Our target is TusD, a subunit of a bacterial sulfurtransferase complex. The site we care about is a largely hydrophobic helix and the strand beside it, and our binder is a nanobody. Every structure and outcome here is a computed prediction, with no experiment behind it.

Here is the target: MIFSLAVYGAPYSSQASDSAYRFAAAALAGGHSIYRLFFYADGVHNATRLAAPPQDELDLPQRWRTLIQAHKIDSVVCIAAALRRGIINREEAERYERDADNLAPGFEISGLGQLVDAAVHSDRLVTFGD

And here is the starting nanobody: EVQLLESGGGEVQPGGSLRLSCAASGFTVSNYWLSWYRQAPGKQREWVSVILSDGDIDYAESVKGRFTISRDNAKNTLYLQMSSLRAEDTAVYYCAKLETTPSLLKIYWGQGTLVTVKP

Modelled complex:
């Protein structure tokens, strides 16, 4: 099957991101494909390269990056949700005159249209929220 | 029962304008994500524009600056104002309700309205 995932929860404040990660890993191991990962609302926090969880917690943002890289998954972070929450790439940081950028490698910032596009190109669009 | 009825399609010259309407029944338009898609002959259906329940809007790159999505909550109606129309805009345009459940995003389709841009 072809899946797309919409992740609404932050990696350290709900189970939504962990559930989404486990679903993605299991689907890929089962021979399915992922058309797009779309990070929306608080889910944009999964895409920071700066999160430093305590040693006794799962480094879920790092696990996402590893999975995305290993499988070359198209991974998109919603621009409006990201910028509002301080998740920003170099281009937008320059545009908004910010002195830093924190979007992790393997993620793209784009509009909500990428989620809506994924809905017609996937057999299932699975949502993971709080 | 969810129903979406598109209207306002027709023939138009290049550079012209049309306004599409989508009358919704069986749900309140402001509570859901609403989208326009289009399908040209022999091509896959493609996304055109979306408006979220909170009012956030996005457009496909090919229509940015030329098309405007809006809704009228009192009339329970979705609109697509199209301007600077081109031959490549010729397609059947579909209104869609997108419903996010705890586990799935579901799409409810209208019947479509034809837009033809003629030389």
């Amino acid at each position: 099957m072809i899946f797309s995932l919409a992740v609404y929860g932050a990696p350290y404040s709900s189970q939504a991101s962990d559930s989404a990660y486990r679903f993605a890993a299991a689907a890929l191991a089962g021979g399915h494909s992922i058309y797009r990962l779309f990070f929306y609302a608080d889910g944009v926090h999964n895409a920071t390269r700066l999160a430093a969880p305590p040693q006794d917690e799962l480094d879920l943002p790092q696990r996402w990056r590893t999975l995305i890289q290993a499988h070359k998954i198209d991974s998109v972070v919603c621009i409006a949700a990201a910028l509002r929450r301080g998740i920003i790439n170099r281009e937008e940081a320059e545009r908004y005159e910010r002195d830093a950028d924190n979007l992790a490698p393997g993620f793209e910032i784009s509009g909500l249209g990428q989620l809506v596009d994924a809905a017609v190109h996937s057999d299932r669009l699975v949502t993971f929220g709080d | 029962e969810v129903q979406l009825l598109e209207s306002g399609g027709g023939e138009v010259q290049p550079g012209g304008s049309l306004r599409l309407s989508c009358a919704a029944s069986g749900f309140t338009v402001s509570n859901y994500w609403l989208s326009w898609y289009r399908q040209a002959p022999g091509k896959q259906r493609e996304w055109v524009s979306v408006i979220l329940s909170d009012g956030d809007i996005d457009y496909a790159e090919s229509v940015k600056g030329r098309f405007t999505i809006s809704r009228d909550n009192a009339k329970n109606t979705l609109y697509l104002q199209m301007s600077s129309l081109r031959a490549e805009d010729t397609a059947v345009y579909y209104c869609a309700k997108l419903e996010t459940t705890p586990s799935l995003l579901k799409i409810y389709w209208g019947q479509g309205t034809l837009v033809t841009v003629k030389p």

We number each chain sequentially, without an antibody scheme. At the start, binder W33, Y37, W47, V50, L52, L98, I107 and W109 cover the target helix from L112 to V120, and binder D58 hydrogen-bonds to the backbone at its beginning. The binder's CDR3 loop follows the target strand from R124 to T127. Each trial edits the running best, initially this design.

## Trial 1: L105G

We first evaluate L105G, which badly hurts predicted binding. Binder L105 rests against target L125 and shares a backbone hydrogen bond with it. With glycine there, the nanobody has no reliable placement. Glycine removes the side chain and loosens the backbone, so it probably costs both packing and loop order. We keep the starting design.

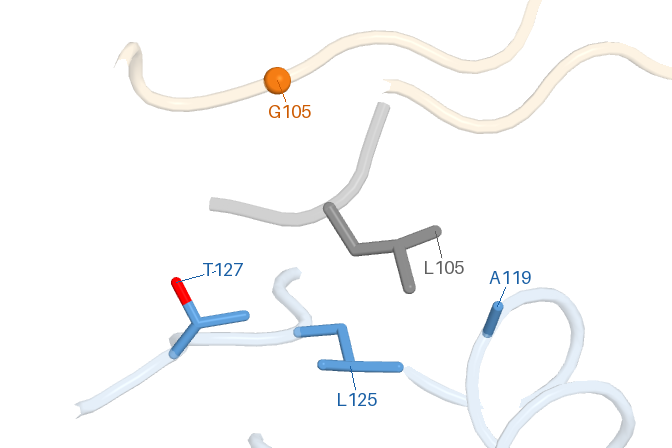
L105G laid onto the earlier pose, with the old side chain gray, the new residue orange and target A119, L125 and T127 blue. Each close-up shows one of several predicted models, with close polar atoms joined by dashes; the discussion ignores those that don't recur across predictions.

## Trial 2: V50F/P102T/S103L

The computed binding verdict on V50F/P102T/S103L is much worse. Beforehand, binder V50 touches target V116, while binder P102 grazes target T127 and S103 pairs with its backbone. Afterward, there is no trustworthy pose to inspect. Phenylalanine may crowd the helix, or the loop edits may disturb strand pairing, but we cannot separate them. None is kept.

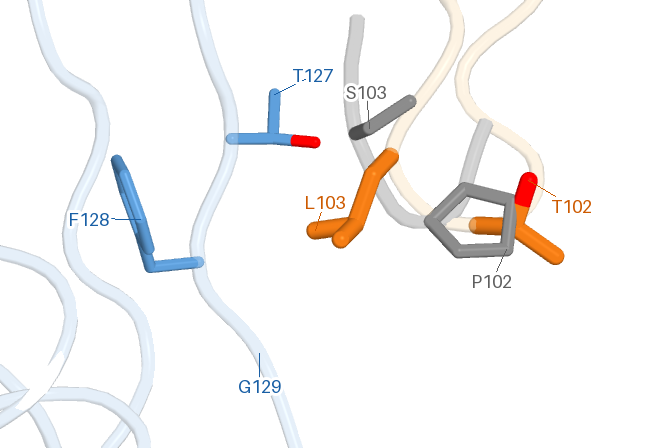
S103L and P102T laid onto the earlier pose, beside target T127, F128 and G129.

## Trial 3: D54N/L105I/I107T

Predicted binding after D54N/L105I/I107T is about the same, although the pose shifts. Binder I105 lacks leucine's backbone bond to target L125 but packs against target A119 and S122 through L125. Binder T107 leaves target A119 and only skims V120, and position 54 stays out of contact. Elsewhere, binder Y37 loses its bond to target V116, while binder D56 gains one to target Y40. Gains and losses seem to cancel, and the start remains the running best.

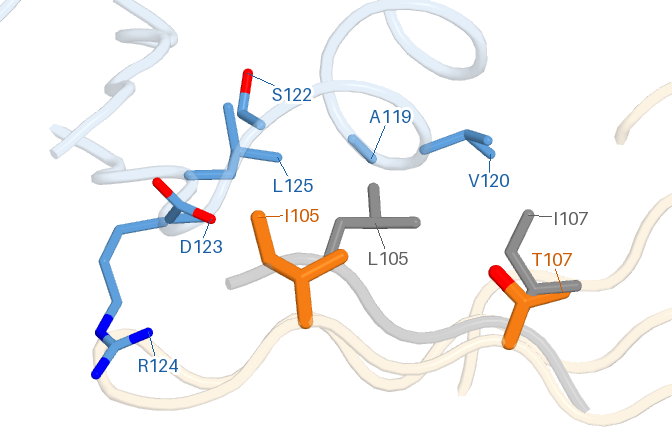
L105I and I107T near target A119, V120 and S122 through L125, with the old binder laid onto the new pose.

## Trial 4: V50L/S103R/K106V

Modelled engagement of the target strengthens with V50L/S103R/K106V. The longer leucine at binder position 50 keeps target V116 and also reaches L112. Binder R103 pairs with the backbone of target T127 just as serine does, and position 106 has no lasting contact either way. Binder P102 gains a backbone hydrogen bond to target T127, while binder D58 loses its bond to target L112. Fuller hydrophobic packing is a plausible cause, though no edit is isolated. We carry all three forward.

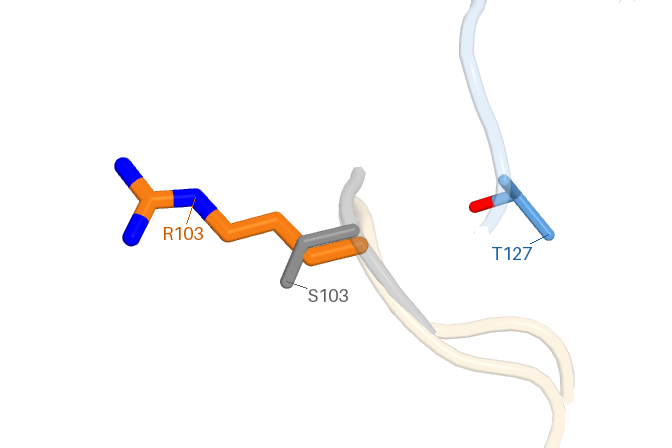
S103R beside target T127.

## Trial 5: L98F/R103S

Next we evaluate L98F/R103S, which greatly hurts predicted binding. Binder F98 still meets target V116, and S103 retains the backbone pairing with target T127. The losses lie nearby: binder Y37 stops packing against target V116, and binder T101 and P102 lose their bonds to target T127. The bulky ring may displace its neighbours, but losing arginine could also matter. We drop both edits.

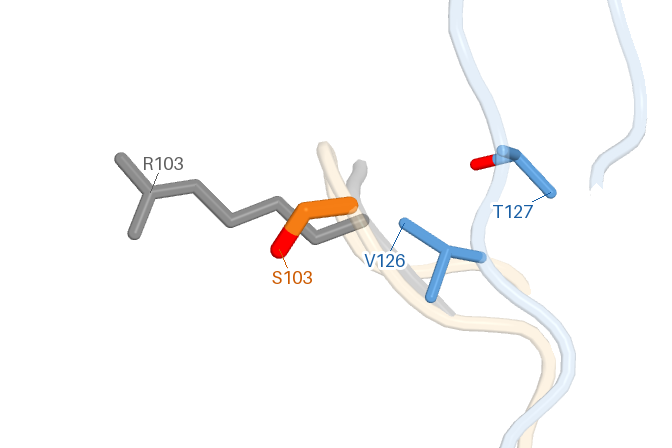
R103S beside target V126 and T127.

## Trial 6: L98K/L105D

For L98K/L105D, the predicted binding verdict is far worse. In the running best, these leucines cover target V116 and L125, respectively, and the variant finds no convincing pose. Burying a charge against such nonpolar side chains means shedding water with little in return, which probably explains the result, though either edit could dominate. Both leucines stay.

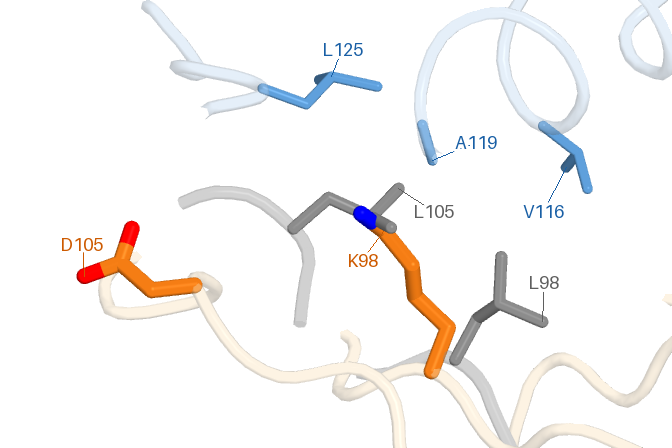
L105D and L98K laid onto the earlier pose, with target V116, A119 and L125.

## Trial 7: S35I/L52N

Binding after S35I/L52N is predicted to be stronger. Serine at binder position 35 hardly reaches target V116, whereas isoleucine sits against it. At position 52, leucine's packing against target L112 gives way to a light touch on L112 and Y40. Binder D58 regains its bond to target L112 and binder L105 reaches target T127, while binder L98 loses its packing and P102 its hydrogen bond. Better cover for target V116 may outweigh those losses. Both edits join the running best.

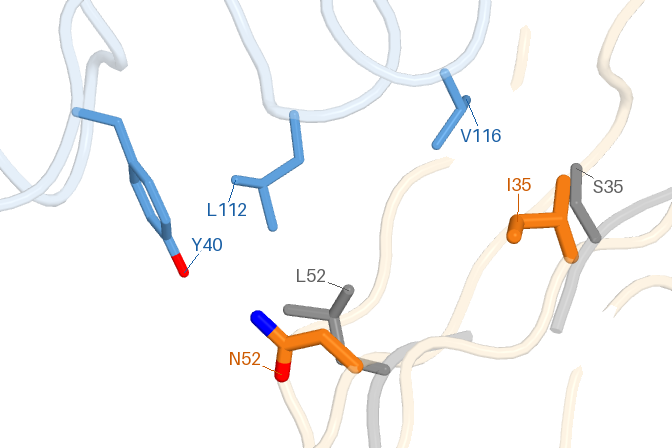
L52N and S35I with target Y40, L112 and V116.

## Trial 8: N31D

Computed engagement of the target by the N31D variant is essentially unchanged. This CDR1 position makes no sustained target contact as either asparagine or aspartate, so the new charge presumably stays in water. We keep N31.

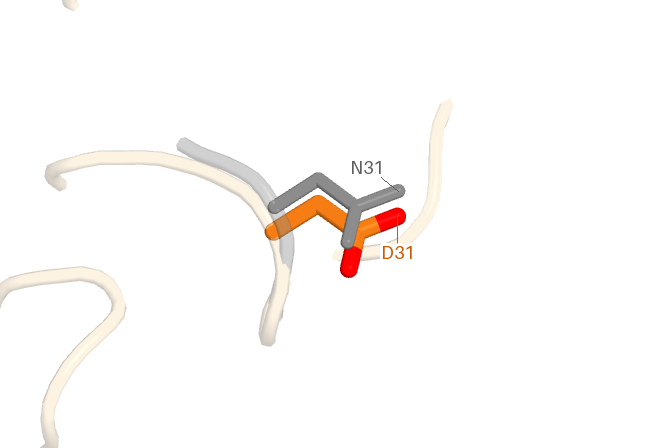
N31D, with no target residue close enough to be drawn.

## Trial 9: L50I/D58Y/I107L

We now evaluate L50I/D58Y/I107L, which sharply weakens predicted binding. All three positions face the helix: binder L50 covers target L112 and V116, binder D58 bonds to the backbone of target L112 and G113, and binder I107 meets target A119. The variant has no dependable pose. Replacing a small acid with a large ring is the most drastic change, making D58Y a suspect, though an unproven one. The running best stands.

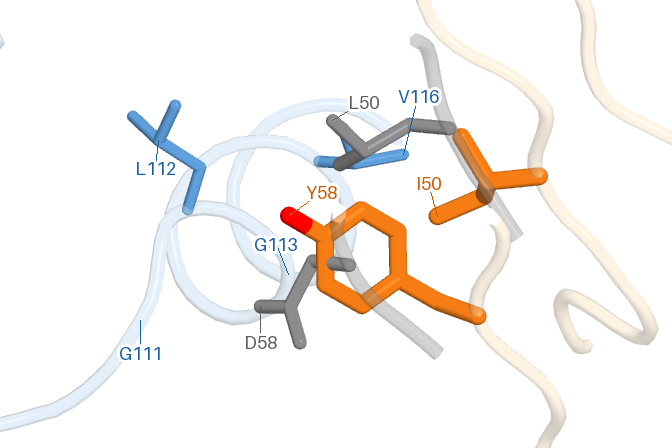
L50I and D58Y with target G111, L112, G113 and V116.

## Trial 10: D56E/T100L/L104E

The modelled binding verdict on D56E/T100L/L104E is roughly steady. Binder E56 turns a glancing touch on target L112 into packing, and L100 meets target T127 as threonine does. Binder E104 trades packing against target R124 and V126 for a salt bridge with R124 and a backbone bond to T127, while binder L105 loses its contact with T127. Polar gains apparently balance lost packing, and we carry nothing forward.

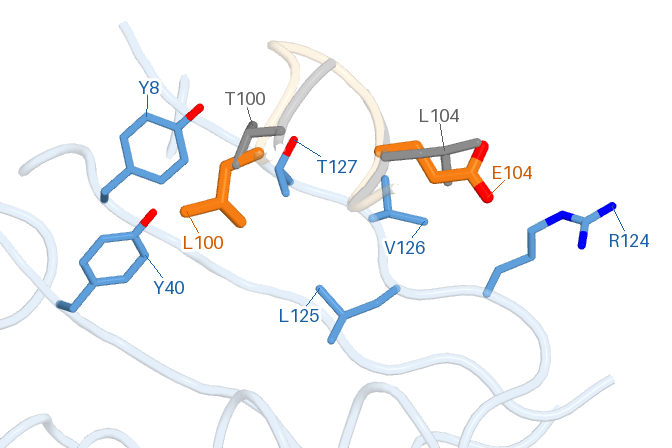
L104E and T100L with target Y8, Y40 and R124 through T127.

## Trial 11: D58I

Predicted binding after D58I is far weaker. Binder D58 accepts hydrogen bonds from the backbone of target L112 and G113, and with isoleucine no credible pose emerges. The first turn of a helix exposes backbone NH groups that need water or a polar partner. Isoleucine likely covers them while offering nothing to bond with. We retain D58.

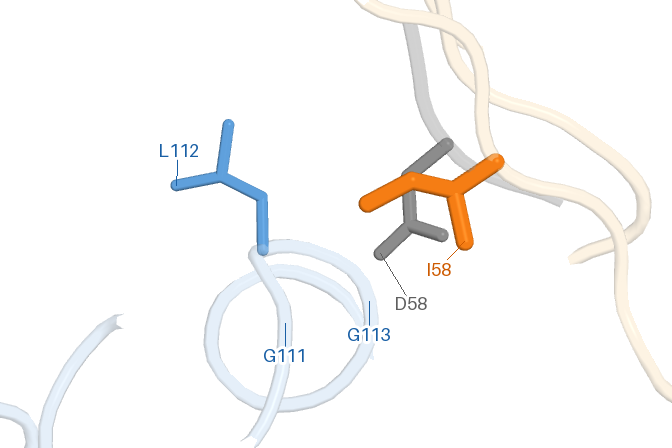
D58I beside target G111, L112 and G113.

## Trial 12: N31D/N52D/L105F

With N31D/N52D/L105F, predicted engagement holds about level. Binder D31 stays clear of the target, and D52 sits more closely against target L112. Binder F105 keeps leucine's packing against target L115, L125 and T127 and adds A119, but lacks the backbone bond. Binder T100 and P102 pick up target Y8, while binder R103 and L104 give up strand contacts. The loop seems to accommodate the ring without net benefit, so the running best stays.

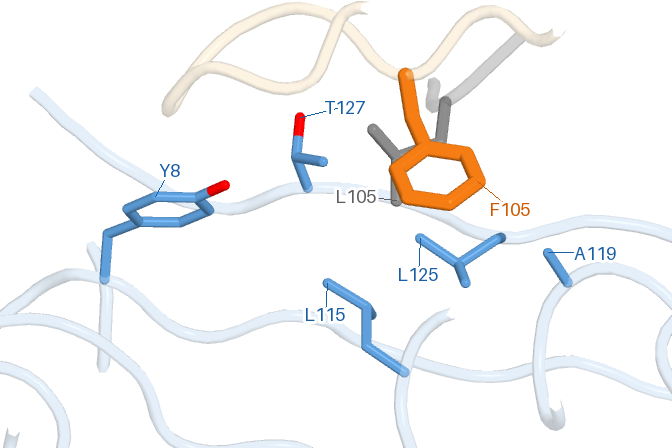
L105F among target Y8, L115, A119, L125 and T127.

## Trial 13: D58T/P102A/L105V

We evaluate D58T/P102A/L105V, which neither clearly helps nor hurts computed binding. Binder T58 only brushes target L112 and G113, without aspartate's hydrogen bonds, and A102 loses proline's faint touch on target T127. Binder V105 keeps the packing and backbone bond with target L125 but no longer reaches L115 or T127. Compare threonine with isoleucine at position 58: being small and polar may be enough there. These edits are not kept.

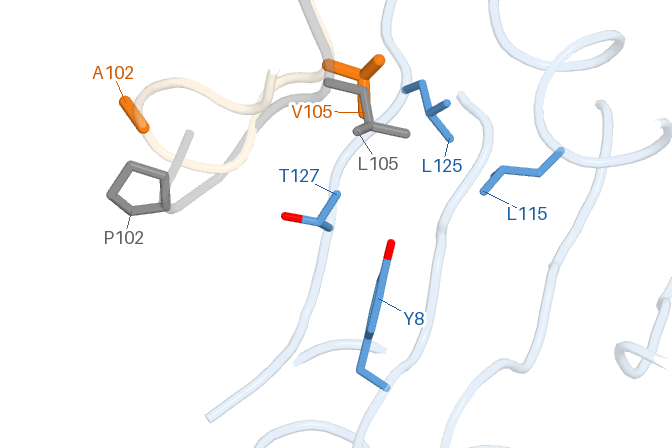
L105V and P102A with target Y8, L115, L125 and T127.

## Trial 14: P102N

The predicted binding verdict on P102N is an improvement. Proline here grazes target T127, and asparagine has no steady contact at all, so direct contacts do not explain it. Next door, however, binder R103 gains a further backbone hydrogen bond to target T127. Asparagine may let the loop settle better along the strand. This variant becomes the running best.

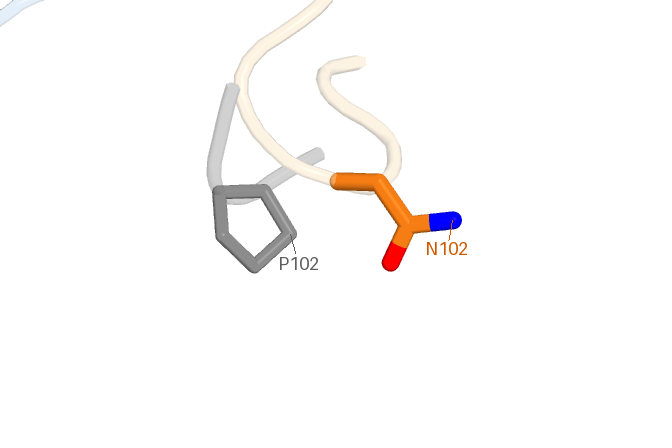
P102N with the old binder laid onto the new pose and no target residue near enough to draw.

## Trial 15: N31D/I35S

Binding after N31D/I35S is expected to be weaker. Binder position 31 remains out of contact, while serine at 35 scarcely reaches target V116. Binder L98 returns to that valine, but binder L105 loses target L115 and T127. Since N31D alone makes little difference in trial 8, the likely cause is the loss of isoleucine's hydrophobic bulk. We keep neither edit.

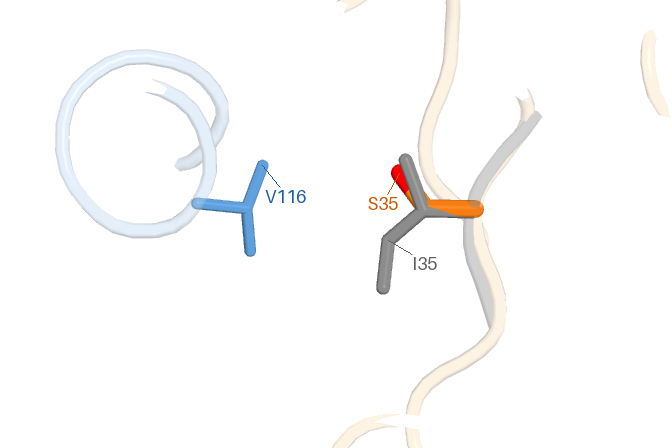
I35S beside target V116.

## Trial 16: D56P/R103N/I107L

Modelled engagement by the D56P/R103N/I107L variant stays much the same. Binder P56 loses a slight touch on target Y40 and L112. Binder N103 keeps the backbone bonds to target T127 but gives up arginine's salt bridge with target D130. Binder L107 holds target A119 and adds V120, which binder R45 also reaches, while binder D58 loses its hydrogen bonds. Gains at one end of the helix may offset the losses elsewhere. The running best is unchanged.

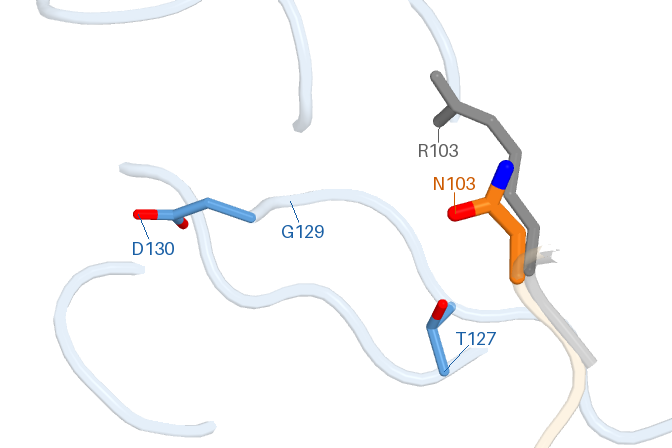
R103N with target T127, G129 and D130.

## What this target wants

The best design overall comes from trial 14. It carries S35I/V50L/L52N/P102N/S103R/K106V, has a confidently modelled interface, and ranks far above the start in predicted binding.

Here is its sequence: EVQLLESGGGEVQPGGSLRLSCAASGFTVSNYWLIWYRQAPGKQREWVSLINSDGDIDYAESVKGRFTISRDNAKNTLYLQMSSLRAEDTAVYYCAKLETTNRLLVIYWGQGTLVTVKP

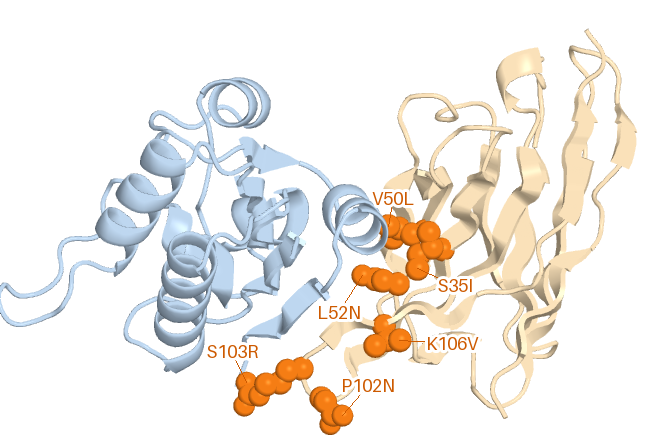
The whole final complex, with the target pale blue, the binder pale orange and side chains that differ from the start as orange spheres.

Over the helix, the predictions favor close hydrophobic cover. Binder W33, I35, W47 and L50 surround target V116, while binder Y37, I107 and W109 extend the cover to target A119 and V120. The case for isoleucine over serine at 35 is the clearest, since leucine at 50 arrives only alongside other edits. Where the helix begins, they favor a small polar residue at binder position 58, with aspartate retained and threonine tolerated.

Along the strand, they favor backbone pairing between binder position 103 and target T127, with arginine or asparagine at 103 and asparagine over proline at 102. Binder position 105 needs a hydrophobic side chain against target L125, though its shape can vary. Position 104 appears to accept either leucine or a glutamate paired with target R124.

Finally, the predictions argue directly against glycine at binder position 105 and isoleucine at 58. With less certainty, because those edits come in groups, they also warn against aspartate at 105, tyrosine at 58, phenylalanine or lysine at 98, and phenylalanine or isoleucine at 50.